# Editing a nanobody against a bacterial short chain dehydrogenase

The starting design is a nanobody (VHH) that meets a bacterial short chain dehydrogenase with all three CDR loops and a little framework. All structures and binding effects described here are computed, not measured.

Target: MQHNPPNEKGERGVIVNTASIAAYDGQIGQSAYSASKSGVIGMTLPISRELAQHGIRVMTIAPGLFDTPMFSQLPESARNSLGKMTPFPKRLGMPEEYSQLVLSIFDNVMLNGEVIRLDGAVRMPTK

Starting design: QVQLQESGGGLVQPGGSLRLSCAASGTSAGFIVLGWYRQAPGKERELVASILMNGTTSYAESVEGRFTISRDNVKNTLYLQMNSLKPEDTAMYYCRDFFYDSWGQGTQVTVSS

Numbering runs sequentially along each chain, not by an antibody scheme. CDR1 lies against target Gln30, Tyr33 and Leu74. In CDR2, Leu52 and Met53 cover a hydrophobic patch around target Leu82, while Asn54 and Thr56 hydrogen-bond to target Ser81. CDR3 reaches target Tyr33, Met70, Gln73 and Leu74.

## CDR1 and the polar contacts of CDR2 and CDR3

The first mutant combines A29E, G30S and I32L in CDR1. Ala29 rests on target Tyr33 and makes a backbone hydrogen bond to target Gln30, while Gly30 and Ile32 only graze the target. These edits appear to lower predicted affinity. No reliable bound arrangement emerges, so the cause is unclear.

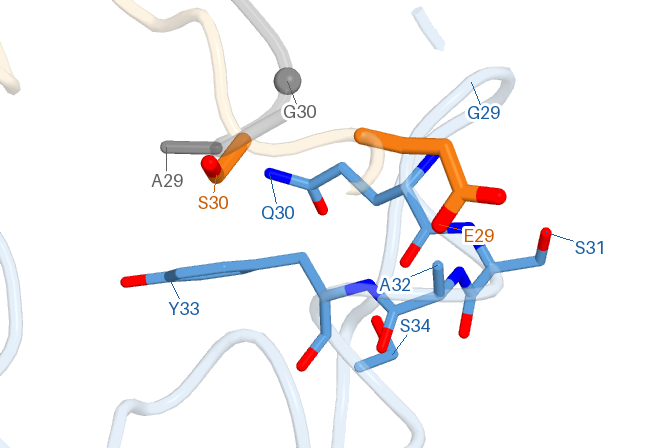
A29E and G30S laid onto the earlier design's pose near target Gln30 and Tyr33, with old side chains gray, new ones orange and target residues blue. Each close-up shows one of several predicted models, with close polar atoms joined by dashes; the discussion ignores those that don't recur across predictions.

The next mutant carries S28H, N54L and Y100F. Ser28 and Tyr100 brush target Tyr33, and Asn54 bonds to target Ser81 while leaning on target Met85. The edits are expected to weaken binding. The placement is uncertain, but leucine cannot supply the amide's hydrogen bond, which may contribute.

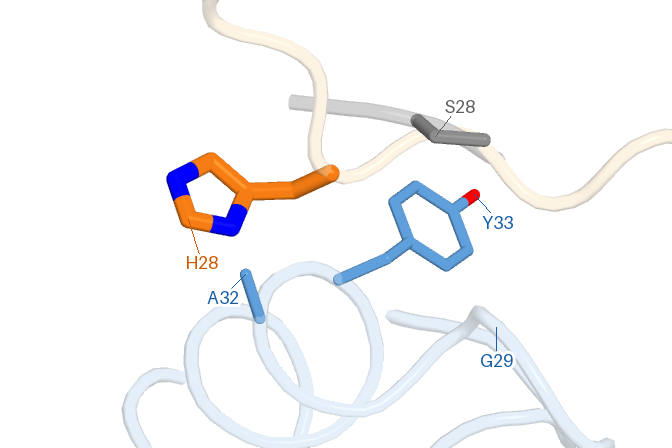
S28H laid onto the earlier design's pose, beside target Gly29, Ala32 and Tyr33.

S28L and N54R revisit two of those sites, joined by D101F in CDR3, where aspartate sits against target Met70. Computed affinity is far lower than for the best design so far. The complex is poorly defined; the bulkier arginine and phenylalanine may fit badly where short polar residues stood.

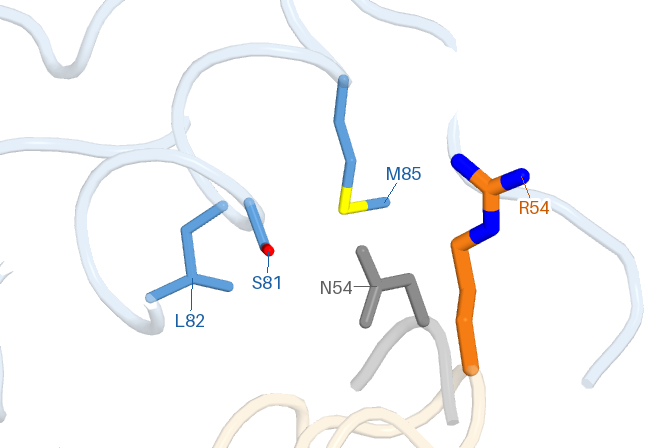
N54R beside target Ser81, Leu82 and Met85.

## The surface around target Phe71 and Leu74

I32N, R96I and F98R alter Ile32, which skims target Phe71, Arg96, which hydrogen-bonds to target Gln73, and Phe98, which covers target Leu74. So edited, the binder is predicted to bind much less strongly. It finds no dependable placement, plausibly because a hydrogen bond is removed and a charge arrives at a hydrophobic surface.

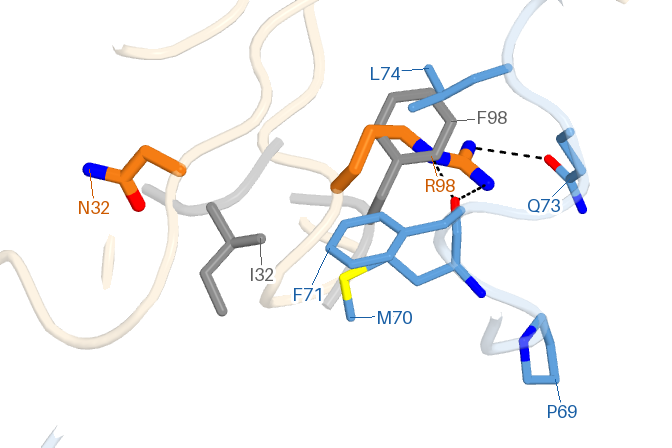
F98R and I32N with target Met70, Phe71, Gln73 and Leu74.

G30D, V33I and D101Y replace Gly30 near target Gln30, Val33 on target Leu74 and Asp101 on target Met70. This mutant is dropped, as modelled binding is worse. No trustworthy complex is available to explain the loss.

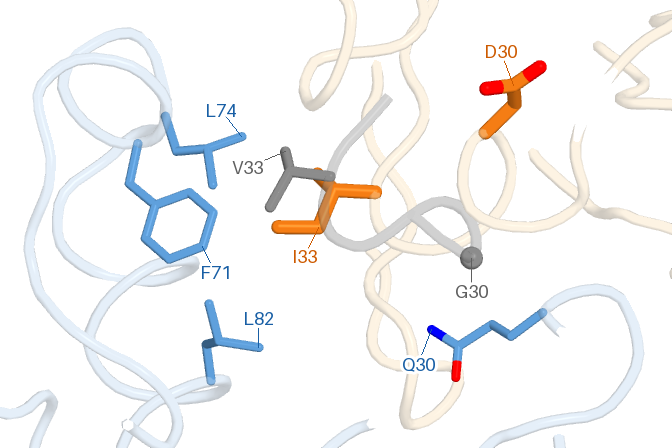
V33I and G30D with target Gln30, Phe71 and Leu74.

V33Y, F98L and F99A change both binder residues on target Leu74, along with Phe99, which lies on target Tyr33. Together they seem to leave predicted affinity about where it was, and the starting design stays. Tyr33 of the binder keeps the Leu74 contact, Leu98 shifts to target Met70 and Phe71, and Ala99 makes no lasting contact. The ring at 99 appears dispensable here.

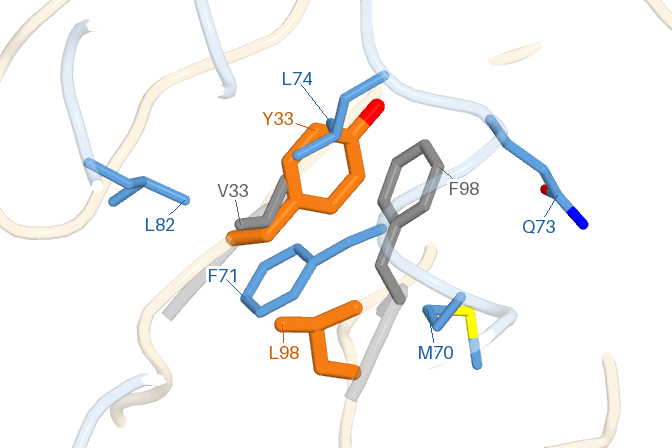
F98L and V33Y with target Met70, Phe71 and Leu74.

Another mutant joins F31L, V33A and S58T. Phe31 has no stable partner, Val33 lies on target Leu74, and Ser58 in CDR2 just reaches target Pro75. The edits are expected to improve binding, and all are carried forward.

Leu31 stays free and Ala33 touches only lightly, but Thr58 now rests on target Pro75. Binder Ile32 gains target Leu82, Leu52 gains target Leu74, and Asn54 bonds to the backbone of target Ser81, while Phe99 leaves target Tyr33. The smaller residue at 33 may let its neighbours settle closer, though no edit is tested alone.

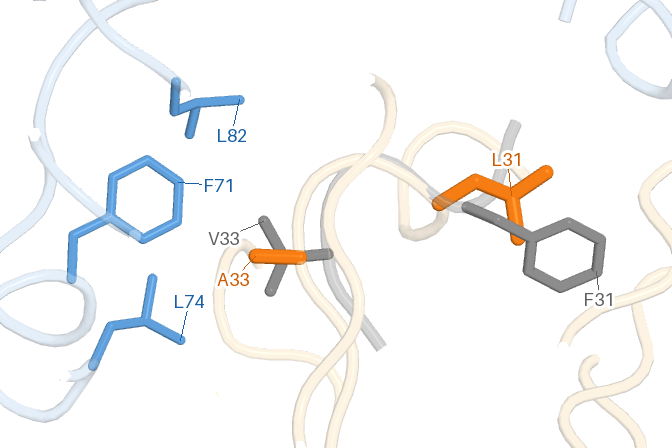
V33A and F31L with target Phe71, Leu74 and Leu82.

## The hydrophobic patch around target Leu82

I32L, L52Q and R96T act on Ile32 at target Leu82, Leu52 at target Leu74 and Ala78, and Arg96 at target Gln73. Against the new best design, predicted affinity is far lower. The binder's position is unresolved. Glutamine probably suits the nonpolar patch poorly, and threonine is likely too short to replace the arginine's bond.

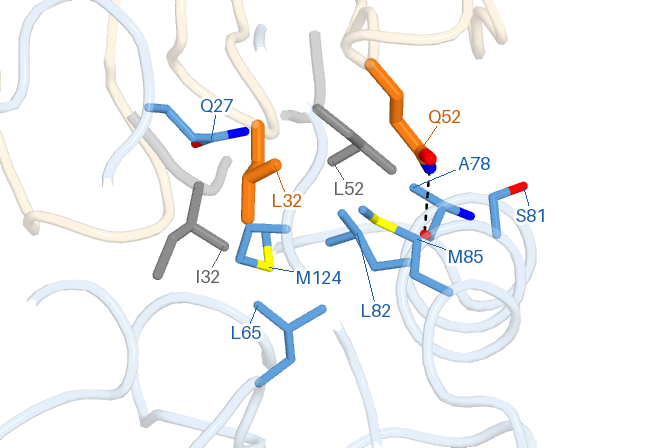
L52Q and I32L with target Leu65, Ala78, Ser81 and Leu82.

A29M, I32F and M53F enlarge Ala29 on target Tyr33, Ile32 on target Leu82, and Met53, which nestles among target Leu65, Leu82, Met85 and Met124. With these edits, the binder is expected to bind much more weakly. No clear complex forms; rigid rings may crowd a site that flexible methionine can follow.

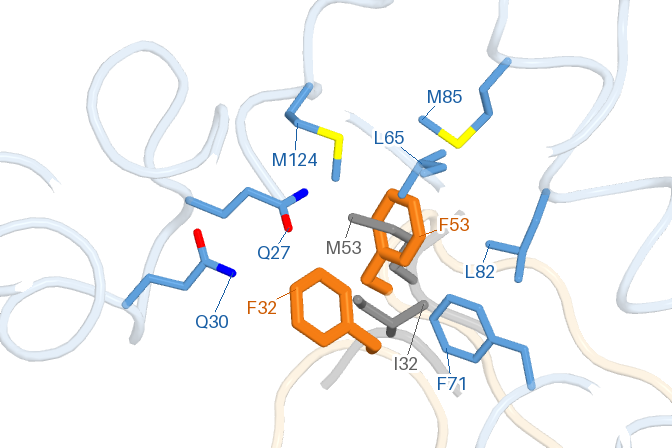
M53F and I32F with target Leu65, Leu82, Met85 and Met124.

A33F, L52E and T58V replace Ala33, in light contact with target Phe71 and Leu74, Leu52 on target Leu74 and Ala78, and Thr58 on target Pro75. The mutant is set aside, with far worse computed binding. Its placement is unreliable, and burying a carboxylate at 52 is a plausible cost. Bulk at 33 is a less certain cause, since tyrosine was tolerated there earlier.

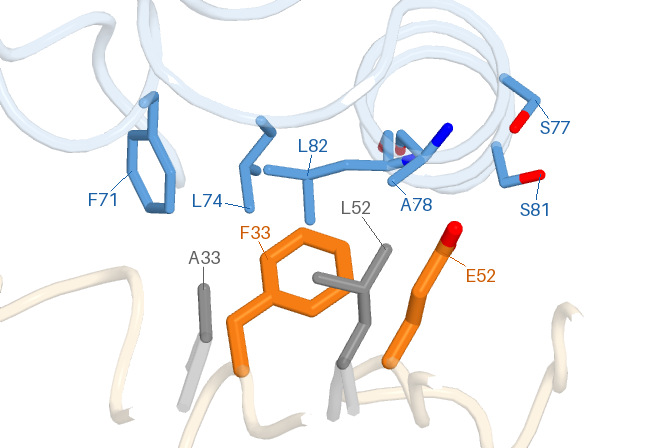
L52E and A33F with target Phe71, Leu74, Ala78 and Leu82.

## The rim at target Tyr33 and Ser81, and the CDR3 face

A29E, T56D and F99E put an acid in each CDR. Ala29 contacts target Tyr33, Thr56 bonds to target Ser81, and Phe99 now lies on target Thr68 and Phe71. The combination appears to raise predicted affinity and becomes the best design so far.

Glu29 keeps target Tyr33, Asp56 keeps the Ser81 bond, and Glu99 stays on target Phe71. Binder Ile32 gains target Leu65, but Leu52 loses target Leu74, Met53 loses target Leu82, and Asn54 loses its bond to the target backbone. These exchanges do not clearly explain the gain. A29E also appeared in the first mutant, so its companions or background evidently matter.

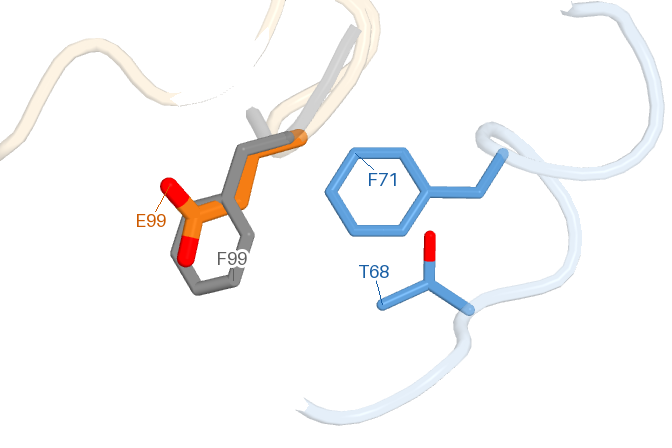
F99E beside target Thr68 and Phe71.

E29R, I32L and F98L follow. Glu29 lies on target Tyr33, Ile32 spans target Leu65, Phe71 and Leu82, and Phe98 covers target Phe71, Gln73 and Leu74. The edits are expected to weaken binding greatly.

Arg29 keeps target Tyr33 and adds a backbone bond to target Gln30, and Asn54 regains its bond to the target backbone. However, Leu32 retains only target Phe71, Leu98 loses target Gln73, and binder Ala33 slips off target Leu74. Thinner hydrophobic packing may be responsible, as may the charge reversal at 29.

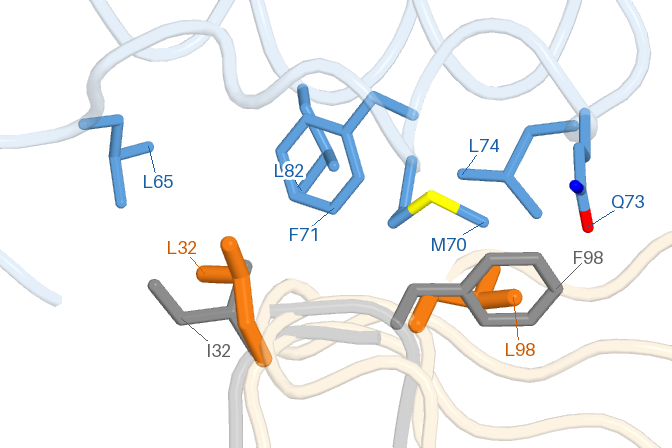
F98L and I32L with target Leu65, Phe71, Gln73, Leu74 and Leu82.

E29Y, F98I and D101E change Glu29 and Phe98 again, together with Asp101 on target Met70. Modelled affinity is lower than for the best design so far. Binder Tyr29 only grazes target Gln30, Ile98 and Glu99 lose target Phe71, and Glu101 has no steady partner. Leu31 gains target Gln30, but Asp56 sits less snugly on target Ser81. A loosened CDR3 face is a likely contributor.

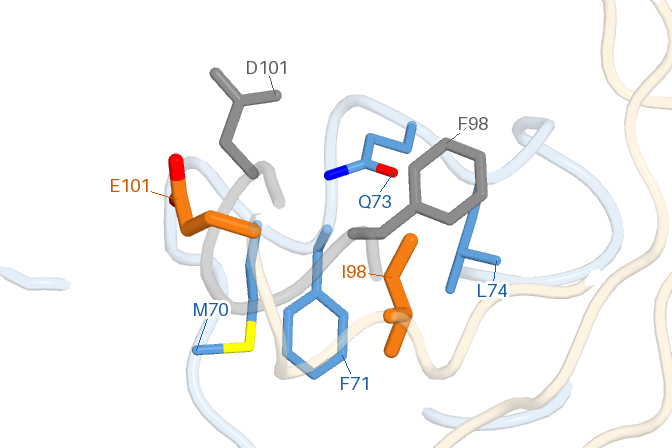
F98I and D101E with target Met70, Phe71, Gln73 and Leu74.

## CDR1 and its neighbours across the central site

E29L, I32Y and N54Y replace Glu29 at target Tyr33, Ile32 at target Leu65, Phe71 and Leu82, and Asn54 at target Ser81 and Met85. This binder is predicted to bind far less strongly. No convincing arrangement results, perhaps because the tyrosines overfill sites that held smaller residues.

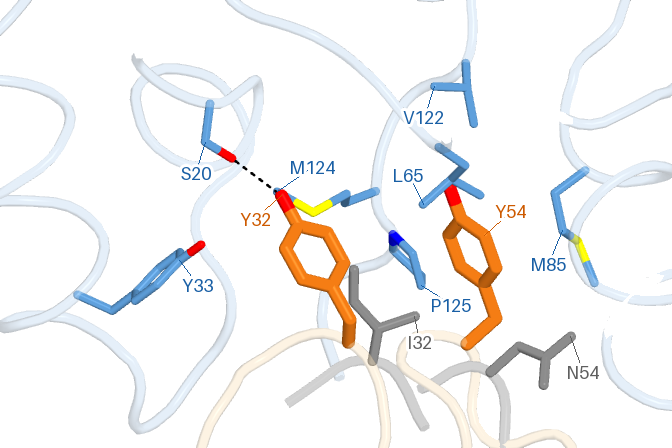
I32Y and N54Y with target Tyr33, Leu65, Met85 and Met124.

S50D, F98I and D101S alter Ser50 in CDR2, which skirts target Leu74, Pro75 and Ala78, as well as Phe98 on target Phe71, Gln73 and Leu74 and Asp101 on target Met70. The mutant is discarded, its predicted binding being much worse. The complex is uncertain, but a charge at 50 would face a largely nonpolar surface.

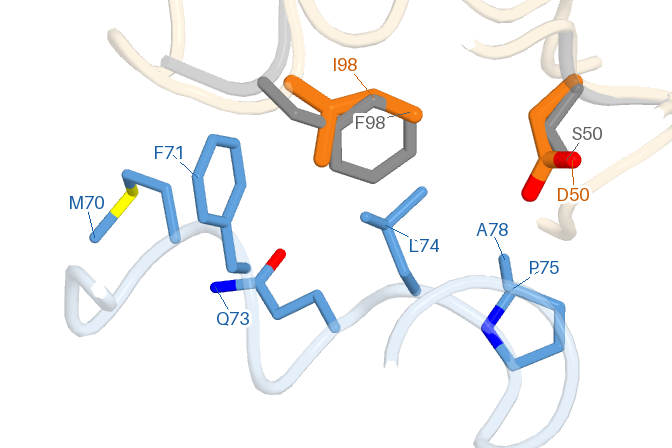
F98I and S50D laid onto the earlier design's pose, with target Phe71, Leu74, Pro75 and Ala78.

G30I, I32P and A33P rework CDR1. Gly30 brushes target Gln30 and Tyr33, Ile32 spans target Leu65, Phe71 and Leu82, and Ala33 rests on target Leu74. These edits seem to leave predicted affinity higher, and they are kept.

Ile30 has no lasting contact and Pro32 only skims target Gln27 and Gln30, while Pro33 lies on target Phe71 and Leu74. Phe98 gives up target Phe71 and Gln73. Glu29 trades its packing on target Tyr33 for target Gln30 and hydrogen-bonds to the backbone of target Ser31 and Ala32. These residues begin a helix, where free backbone NH groups suit a carboxylate. Adding prolines and removing glycine may stiffen the loop in a shape that presents Glu29 there.

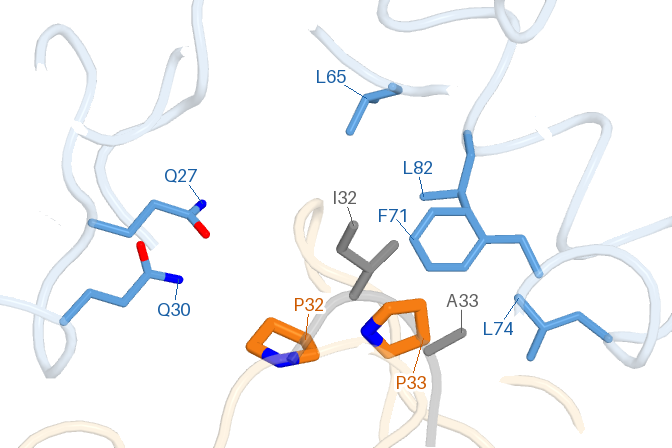
I32P and A33P with target Gln27, Gln30, Phe71 and Leu74.

## The resulting interface

The overall best design carries A29E, G30I, F31L, I32P, V33P, T56D, S58T and F99E. Its predicted binding is far better than the start's, and the modelled interface is moderately confident.

Final design: QVQLQESGGGLVQPGGSLRLSCAASGTSEILPPLGWYRQAPGKERELVASILMNGDTTYAESVEGRFTISRDNVKNTLYLQMNSLKPEDTAMYYCRDFEYDSWGQGTQVTVSS

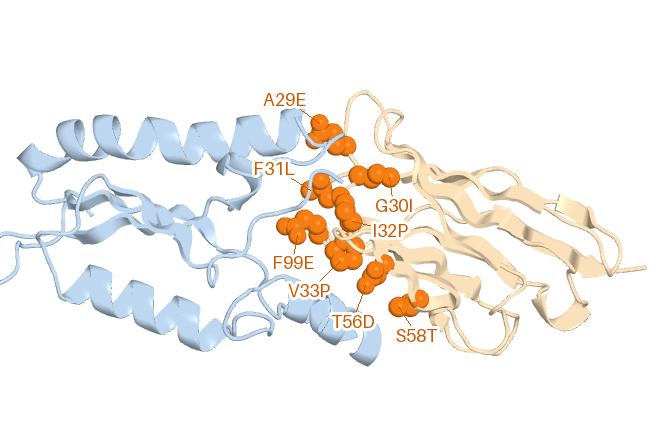
The whole final complex, with the target pale blue, the binder pale orange and side chains that differ from the start as orange spheres.

Because edits always come in groups, preferences at single positions are inferences. The predictions favor a hydrophobic centre: binder Leu52 on target Ala78 and Leu82, flexible Met53 among target Leu65, Leu82, Met85 and Met124, and Pro33 and Phe98 on target Leu74. Around it they favor hydrogen-bonding side chains: Glu29 at the backbone of target Ser31 to Tyr33, Asn54 and Asp56 at target Ser81, Arg96 at target Gln73, and Glu99 at target Tyr33. Short, acidic Asp101 is best retained beside target Met70.

The predictions disfavor mutants with acids at binder positions 50 or 52, glutamine at 52, aromatic rings at 32 or 53, or replacements for Asn54, Arg96 or Asp101. At 32, proline is the only substitute found in an improved design, alongside Ile30 and Pro33, which suggests that this target rewards CDR1 shape more than added bulk there.